A binder for this site had to solve a problem of mixed chemistry. Across the target's helices and strands, nonpolar side chains that favor burial lie among charged ones that need water or a polar partner, and covering the first kind risks stranding the second. The target was a transcriptional regulator from Burkholderiales, possibly a single domain of it, and the binder was a nanobody.

Target sequence: MKVGIATVEKYKARTMAIARGEYVPSADEPKAWFRSLETLAQVLSAKNRALLALIAETNPASLNELVEKAGRAKSNLSRTLRTMESYGLVHFEEGHRREIAPRVTYSGVELEMTFQ

Starting nanobody sequence: QVQLVETGGGLVQAGGSLRLSCAASGRRFSGYIMAWFRQAPGTEREFVALINLQEIDLYADSVKGRFVISRDNDKNMAYLQMNSLKSEDTAIYYCGAIRGFINYPGLNPKEYDYWGQGTQVTVSS

Backbone model:
């Protein structure tokens, strides 16, 4: 997944321009936008990247199974997964017995950043 | 199996306020952009407001500064606070949902995956 950095104001302006037909994004443009590099570093920390790799490798059947494998508190893990979902890094599928199973949506992330 | 249900519509005097609610069921909508559209008789559905997964909100120019969209992911709800209502705000209001961040919550209602049945808002002078 390609990601970019944009202020909330720039993100809103871009979204409205696309919606008005004033701008047509290419397929190569970022799919998700972080408010800052600091936010990106928090969401894609070494610990969180290891969590994404664990999900991709094990395809856990439920949140509880992931909790067991990750060795992290369930509440902390759930909060982290919701944040990742908001950036499109994670989604949830109905697993066995209608349990909600986390899945990695993309195999990796590519940062596109300009100095403008 | 997936339902969006709008409530909170009604008759209100110009200058008044209403709060619309959109209750979602059958699926988690934390991964979705939630939006409000409206349709007056003889017109197409027009964009009113949307709120994305990070609670970034956007508004049509005609309602900017008067309407506020919000969401509560724990309750699977979206809301539209409508203030300083005008007669031109009279319409059926629809809650819609589209899967987030695939590059554009369009202002195009044809892109939305799910719709409610609508709630009538009537602004009298």
């Amino acid at each position: 997944m390609k990601v970019g950095i944009a202020t909330v104001e720039k993100y809103k302006a871009r979204t409205m321009a696309i919606a008005r037909g004033e701008y047509v994004p290419s397929a190569d443009e970022p799919k998700a936008w972080f408010r800052s590099l600091e936010t990106l570093a928090q969401v894609l920390s070494a610990k969180n990247r290891a969590l994404l790799a664990l999900i991709a490798e094990t395809n856990p059947a439920s949140l509880n199974e992931l909790v067991e494998k990750a060795g992290r508190a369930k509440s902390n893990l759930s909060r982290t997964l919701r944040t990742m979902e908001s950036y499109g890094l994670v989604h949830f599928e109905e697993g066995h017995r209608r349990e909600i199973a986390p899945r990695v949506t993309y195999s990796g992330v590519e940062l596109e950043m300009t100095f403008q | 199996q997936v339902q969006l249900v709008e409530t909170g519509g009604g008759l209100v005097q110009a200058g008044g306020s209403l709060r619309l609610s959109c209750a979602a069921s059958g699926r988690r909508f934390s991964g979705y952009i939630m939006a409000w559209f409206r349709q007056a008789p003889g017109t197409e559905r027009e964009f009113v407001a949307l709120i994305n997964l990070q609670e970034i909100d956007l508004y049509a120019d005609s309602v900017k500064g008067r309407f506020v969209i919000s969401r509560d992911n724990d309750k699977n709800m979206a809301y539209l606070q409508m203030n300083s209502l005008k007669s031109e705000d009279t319409a059926i209001y629809y809650c819609g949902a589209i899967r987030g961040f695939i590059n554009y919550p369009g202002l195009n209602p044809k892109e939305y995956d799910y719709w409610g049945q609508g709630t009538q808002v009537t602004v009298s002078s």

All structures and binding effects described here, however believable, were computed and not measured. Residues are numbered sequentially along each chain, without an antibody numbering scheme.

In the starting model, the nanobody's CDR2 loop lay against the target's Val8, Tyr11, Lys12, Thr15 and Met16, and also reached Ser86 and Tyr87. CDR1 met target Glu85, while CDR3 touched Ala19, Lys31, Tyr87 and Gly88. This design served as the first lead.

## Variant 1: position 58

Isoleucine in place of Leu58, in CDR2, was predicted to be beneficial. Leucine had rested against Lys12, Thr15 and Met16 on a target helix, and isoleucine kept all three while adding Tyr11. The two side chains are equal in size but branch at different carbons, so the gain probably came from shape. This variant became the current lead.

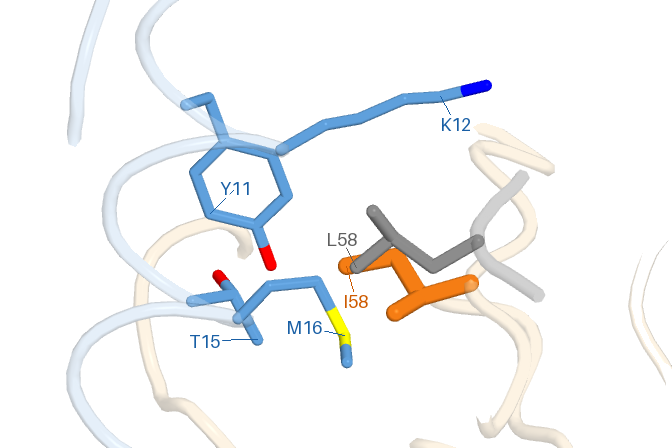
Isoleucine (orange) in place of Leu58 (gray), with target Tyr11, Lys12, Thr15 and Met16 in blue. In every panel, a dashed line is a polar contact in that particular model; the discussion ignores those that don't recur across predictions.

## Variant 2: positions 57, 99 and 107

Valine in place of Asp57 in CDR2, with phenylalanine for Arg99 and methionine for Leu107 in CDR3, ranked far lower than the current lead. No reliable binding pose emerged. Asp57 had held target Lys12 through a salt bridge and a backbone hydrogen bond, Arg99 had touched His91, and Leu107 had covered Thr15 and Ala19. Valine cannot form a salt bridge, a plausible cost, although any of the substitutions could have contributed.

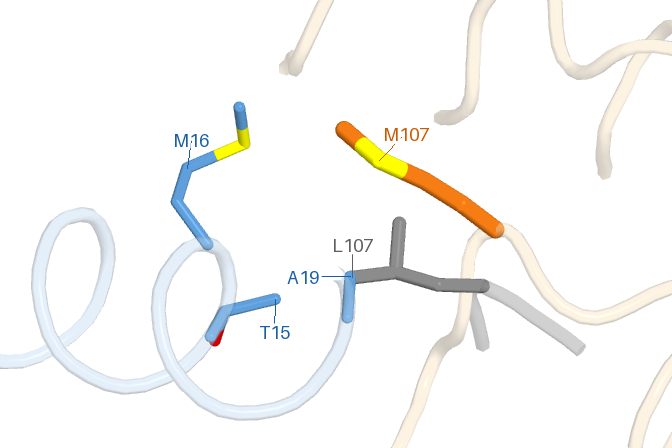
Methionine in place of Leu107, with target Thr15, Met16 and Ala19.

## Variant 3: positions 31 and 52

Serine in place of Gly31 in CDR1 and arginine in place of Asn52 in CDR2 were together predicted to be severely damaging. The backbone of Gly31 had hydrogen-bonded to target Glu85, while Asn52 only grazed Tyr11. The variant could not be placed with confidence. Both replacements added bulk, perhaps where there was little room.

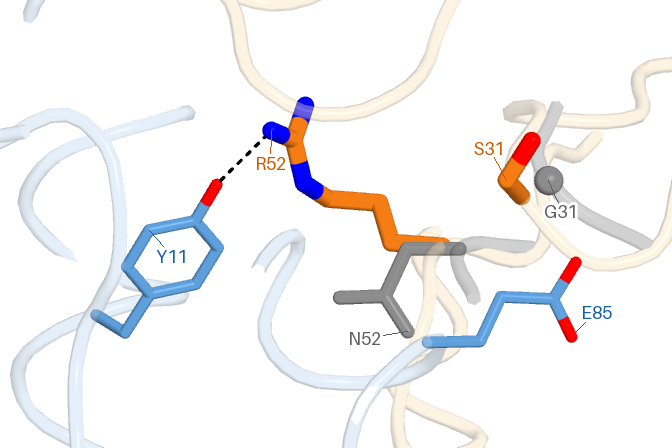
Serine for Gly31 and arginine for Asn52, with target Tyr11 and Glu85.

## Variant 4: positions 31, 58 and 107

A variant with valine in place of Gly31, phenylalanine for Ile58 and alanine for Leu107 scored below the current lead. Valine touched target Glu85 but lacked glycine's hydrogen bond. Phenylalanine met the same residues as isoleucine, while alanine gave up Thr15 and scarcely reached Ala19. Elsewhere, binder Arg28 gained contacts with Glu85 and Phe92, but Ser30, Gln54 and Ile56 each lost an interaction. The losses apparently outweighed the gains.

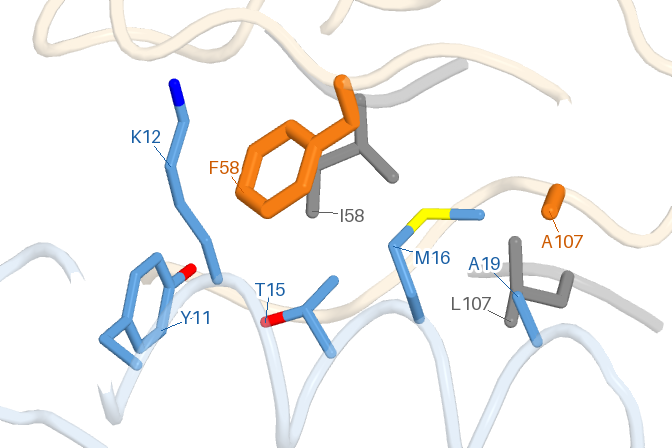
Phenylalanine for Ile58 and alanine for Leu107, with target Tyr11, Lys12, Thr15, Met16 and Ala19.

## Variant 5: positions 53, 54 and 103

Isoleucine in place of Leu53 and arginine for Gln54 in CDR2, plus aspartate for Asn103 in CDR3, were predicted to destabilize the complex. Position 53 added target Tyr87 to its Ser86 contact, while position 54 kept Tyr87 and lost Ser86. Asn103 had brushed Arg14 and Lys31, whereas aspartate lay against Tyr11 and Trp33 and formed a backbone hydrogen bond with the latter. Binder Asp57, however, lost its hydrogen bond to Lys12. New contacts may thus have come at the expense of CDR2's fit.

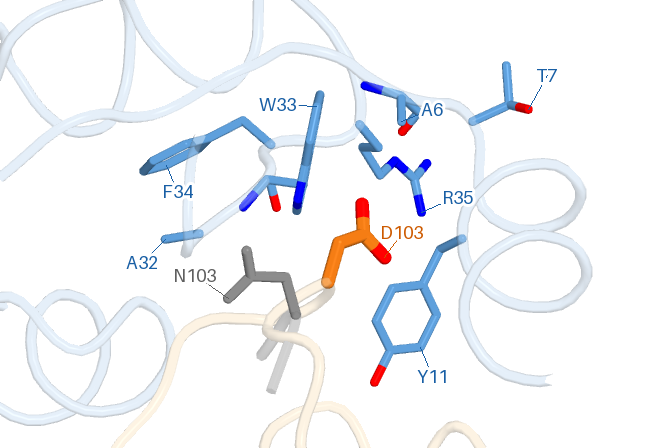
Aspartate in place of Asn103, with nearby target residues including Tyr11 and Trp33.

## Variant 6: positions 52 and 104

With phenylalanine in place of Asn52 and isoleucine for Tyr104 in CDR3, the nanobody ranked much lower. Its pose was uncertain, even though Asn52 had made only slight contact with target Tyr11 and Tyr104 had no consistent partner. The old contacts did not explain so large a drop. One or both residues may have supported the shape of the loops.

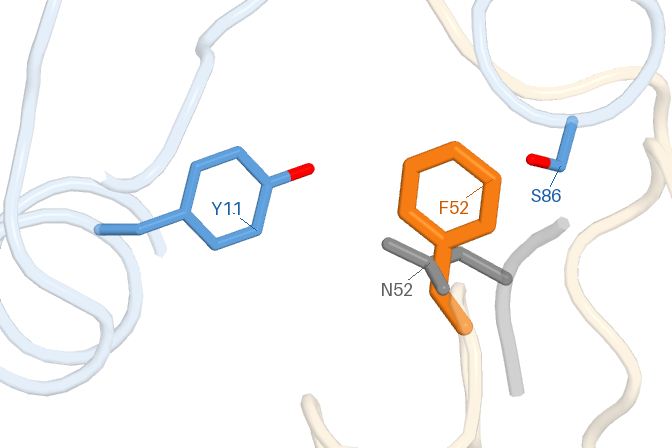
Phenylalanine in place of Asn52, with target Tyr11 and Ser86.

## Variant 7: positions 53, 54 and 99

Tyrosine in place of Leu53, tryptophan for Gln54 and glutamate for Arg99 were predicted to be strongly deleterious. Leu53 had lain against target Ser86, Gln54 against Ser86 and Tyr87, and Arg99 against His91. No dependable pose replaced these contacts. Adjacent aromatic rings may have crowded the end of that target helix, though their effect was not separated from the charge reversal at 99.

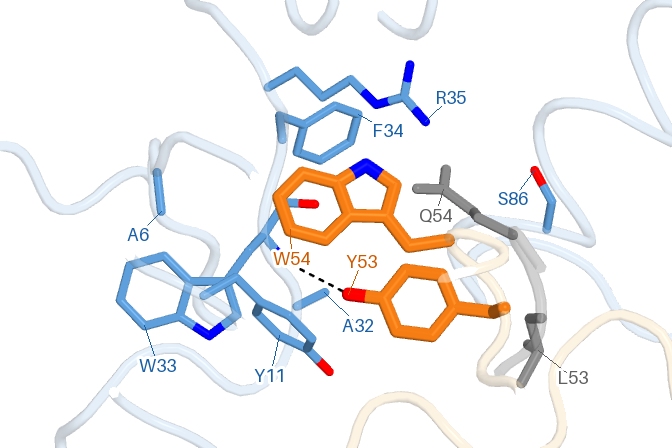
Tryptophan for Gln54 and tyrosine for Leu53, with target residues including Tyr11, Trp33 and Ser86.

## Variant 8: positions 31 and 52

Histidine in place of Gly31, paired with leucine for Asn52, scored far below the current lead. The model gave no trustworthy arrangement to succeed the Gly31 bond to target Glu85 and the light touch of Asn52 on Tyr11. Charged, aromatic and aliphatic replacements for Asn52 had now all accompanied steep declines. That suggested a need for a small polar residue, although position 52 was never changed alone.

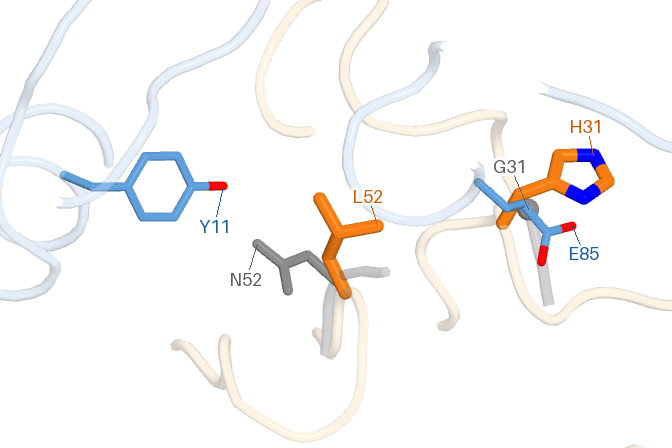
Histidine for Gly31 and leucine for Asn52, laid onto the earlier design's pose beside target Tyr11 and Glu85.

## Variant 9: positions 53, 54 and 107

Serine in place of Leu53, valine for Gln54 and histidine for Leu107 were predicted to be deleterious. The original residues had covered target Ser86, Tyr87, Thr15 and Ala19, and the new ones could not be confidently positioned. Shorter side chains at 53 and 54 may have left gaps, and polar histidine may have suited Ala19 poorly.

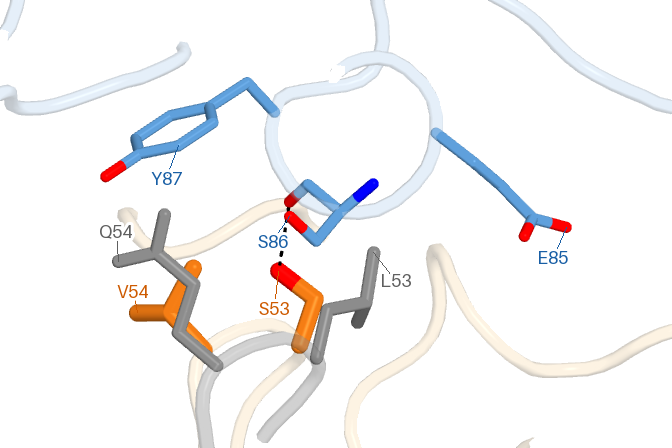
Valine for Gln54 and serine for Leu53, with target Glu85, Ser86 and Tyr87.

## Variant 10: positions 101 and 103

In CDR3, tyrosine in place of Phe101 and glutamate for Asn103 were predicted to be neutral. The ring at 101 kept target Gly88 and exchanged Met1 and Lys31 for Thr105. Glutamate found no lasting partner, but asparagine's contacts had been faint anyway. Binder Arg28 gained a salt bridge to Glu85 and contact with Phe92. These trades seemed to cancel, and the current lead was retained.

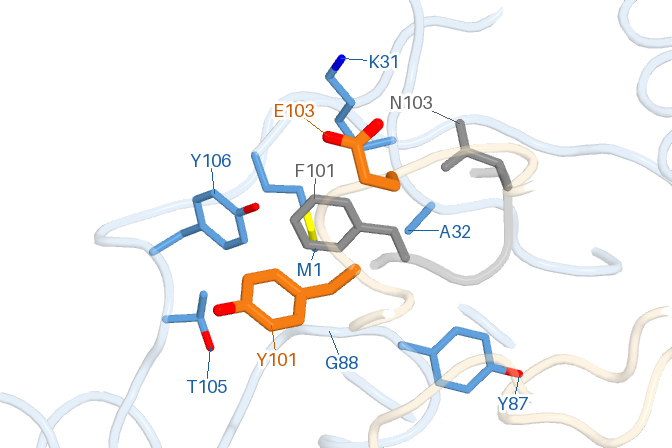
Tyrosine for Phe101 and glutamate for Asn103, with target residues including Met1, Lys31, Gly88 and Thr105.

## Variant 11: positions 28, 101 and 102

Leucine in place of Arg28 in CDR1, with tyrosine for Phe101 and lysine for Ile102 in CDR3, ranked far higher. Arg28 had lacked a stable partner in the current lead, whereas leucine settled on Phe92 and Ile100, nonpolar residues of the target's strands. Tyr101 left Met1, Lys31 and Gly88 for His91 and Thr105, and Lys102 abandoned isoleucine's contacts with Ala32 and Trp33.

Around these changes, binder Arg27 gained a hydrogen bond to the backbone of target Arg98, Ser30 gained one to Arg82, and Leu53 reached Glu85. Gly31 lost its bond to Glu85, and Pro105 left Ile18. Burial of the new leucine was an attractive explanation, but no substitution was isolated. All three were carried forward in the new lead.

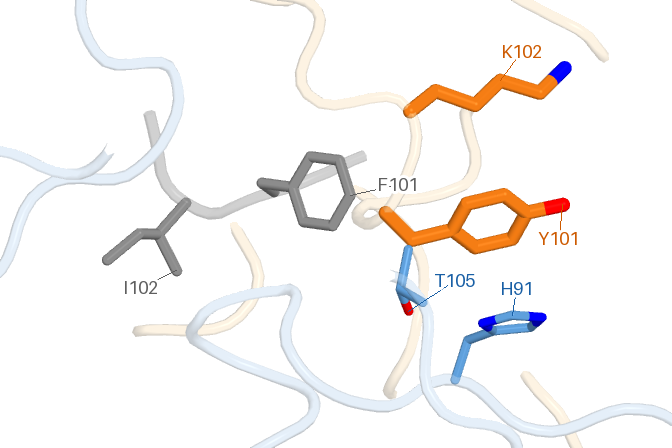
Tyrosine for Phe101 and lysine for Ile102, with target His91 and Thr105 and the old binder laid onto the new pose.

## Variant 12: position 99

Glutamate in place of Arg99 was predicted to be tolerated, with essentially no change in rank. Arginine had hydrogen-bonded to the backbone of target Phe92, and glutamate made no persistent contact. That bond was apparently worth little, perhaps because water could replace it. The current lead kept its arginine.

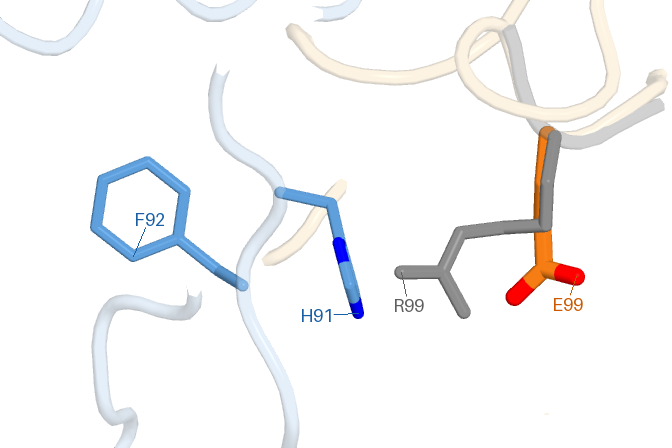
Glutamate in place of Arg99, with target His91 and Phe92.

## Variant 13: positions 53, 54 and 56

Tyrosine in place of Leu53, glutamate for Gln54 and phenylalanine for Ile56, all in CDR2, were predicted to destabilize the complex greatly. No convincing pose was found. Leu53 had contacted target Glu85 and Ser86, Ile56 had fitted against Val8, Tyr11 and Lys12, and Gln54 had touched Tyr87 and hydrogen-bonded to the Ser86 backbone. Glutamate lacks glutamine's side-chain hydrogen bond donor, and the larger rings may also have fitted badly.

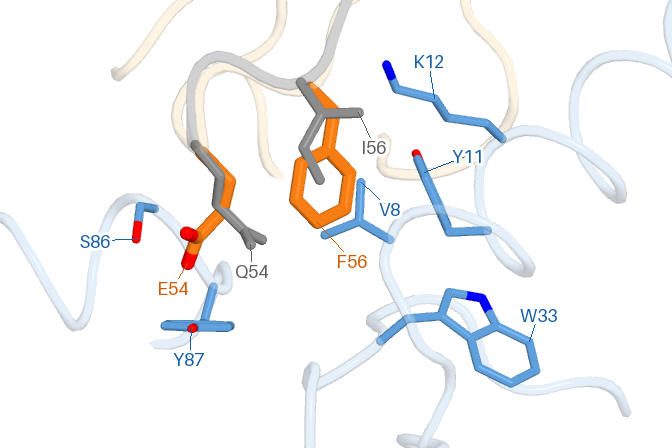
Glutamate for Gln54 and phenylalanine for Ile56, laid onto the earlier design's pose near target Val8, Tyr11, Lys12, Ser86 and Tyr87.

## Variant 14: position 107

Aspartate in place of Leu107 scored below the current lead. Leucine had spanned target Thr15, Ile18 and Ala19, but aspartate reached only Ala19. Elsewhere in CDR3, Tyr101 lost His91 and Thr105, and Asn103 lost a hydrogen bond to Tyr106. A charge on this largely nonpolar patch probably unsettled the loop.

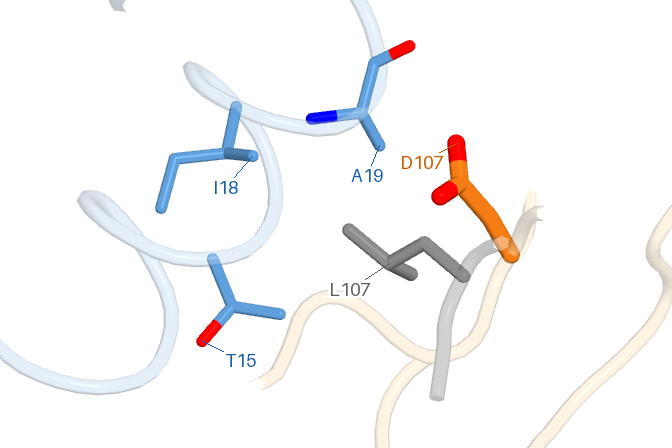
Aspartate in place of Leu107, with target Thr15, Ile18 and Ala19.

## Variant 15: position 56

Serine in place of Ile56 was predicted to be damaging. Isoleucine had nestled against target Val8, Tyr11 and Lys12, whereas serine lost Tyr11 and only skimmed the other two. This single substitution suggested that the spot needed nonpolar bulk, which can cover even the hydrocarbon stem of a lysine.

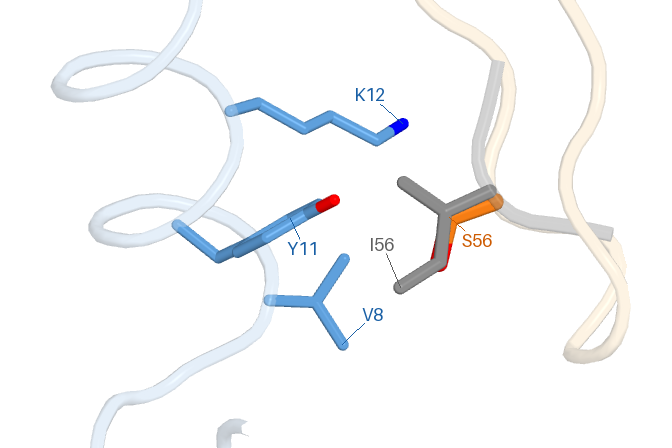
Serine in place of Ile56, with target Val8, Tyr11 and Lys12.

## Variant 16: positions 27 and 28

Serines in place of both Arg27 and Leu28 in CDR1 ranked lower. Arg27 had formed a salt bridge with target Glu94, bonded to the Arg98 backbone and lain along Arg98 and Ile100. Its replacement hardly reached Glu94. Ser28 lost leucine's hold on Phe92 and Ile100, and binder Arg99 lost its bond to Phe92. The pair evidently helped secure the strands, though their separate shares remained unknown.

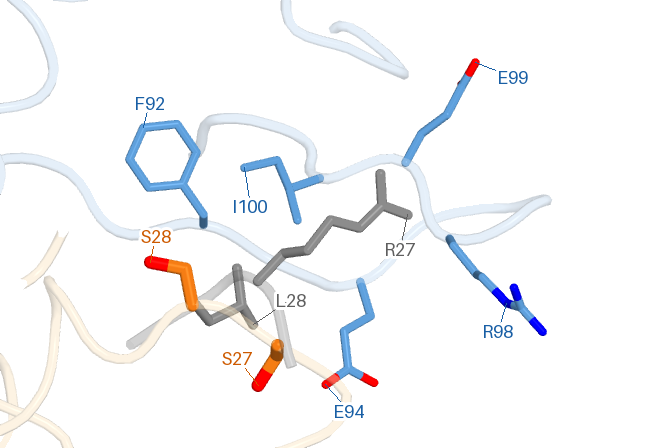
Serines for Arg27 and Leu28, with target Phe92, Glu94, Arg98, Glu99 and Ile100.

## Variant 17: positions 58 and 107

Methionine in place of Ile58 and valine in place of Leu107 were predicted to be advantageous. Position 58 kept target Lys12 and Thr15 and traded Met16 for Tyr11, which isoleucine no longer touched in the current lead. Valine gave up Thr15 but held Ile18 and Ala19. Meanwhile, framework Phe47 picked up Met16, and binder Pro105 regained Ile18. A flexible side chain and a compact one may together have let the helix sit more snugly. Both were kept.

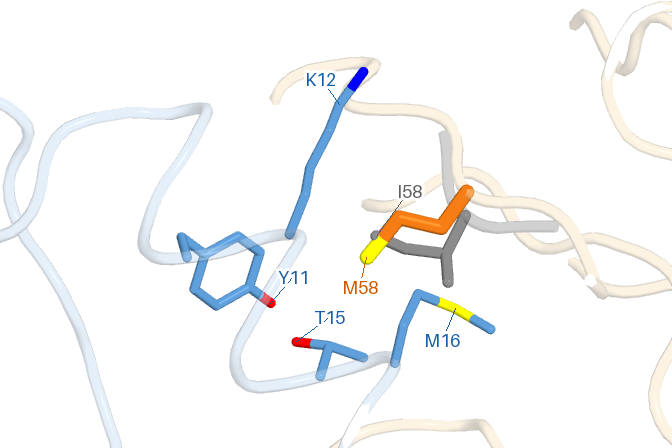
Methionine in place of Ile58, with target Tyr11, Lys12, Thr15 and Met16.

## The resulting design

Variant 17 was the best design overall, ranking far higher than the start, with a confidently predicted interface. It carried Leu28, Met58, Tyr101, Lys102 and Val107.

Final nanobody sequence: QVQLVETGGGLVQAGGSLRLSCAASGRLFSGYIMAWFRQAPGTEREFVALINLQEIDMYADSVKGRFVISRDNDKNMAYLQMNSLKSEDTAIYYCGAIRGYKNYPGVNPKEYDYWGQGTQVTVSS

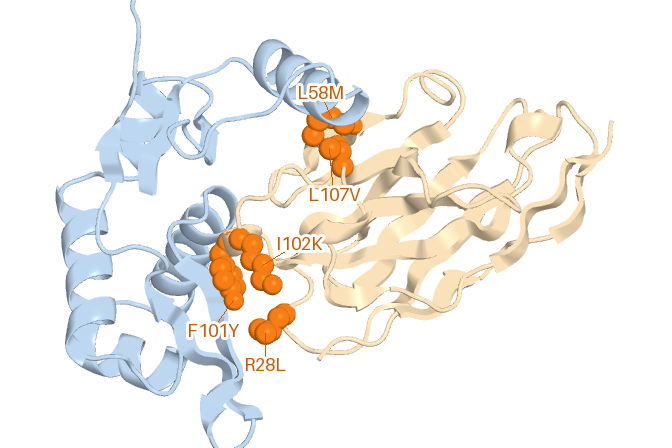
The whole final complex, with the target in pale blue, the binder in pale orange and side chains that differ from the start as orange spheres.

## What this target wants from a binder

The predictions favored aliphatic side chains along the target helix from Val8 to Ala19: isoleucine at binder position 56, isoleucine or methionine at 58, and leucine or valine at 107. Salt bridges flanked this patch, from binder Asp57 to Lys12 and from framework Asp61 to Arg20. On the strands, the favored designs placed Leu28 over target Phe92 and Ile100, Arg27 against the Arg98 backbone, and Tyr101 on His91 and Thr105. Near target Ser86, they retained Leu53 for packing and Gln54 as a hydrogen bond donor.

The clearest things to avoid were a small polar residue at 56 and a negative charge at 107, each predicted to be deleterious on its own. Variants that enlarged Gly31, replaced Asn52, altered 53 and 54 together or shortened 27 and 28 also ranked lower, though that evidence came from combined substitutions. Position 99 tolerated a charge reversal, a reminder that a modelled hydrogen bond need not carry much predicted affinity.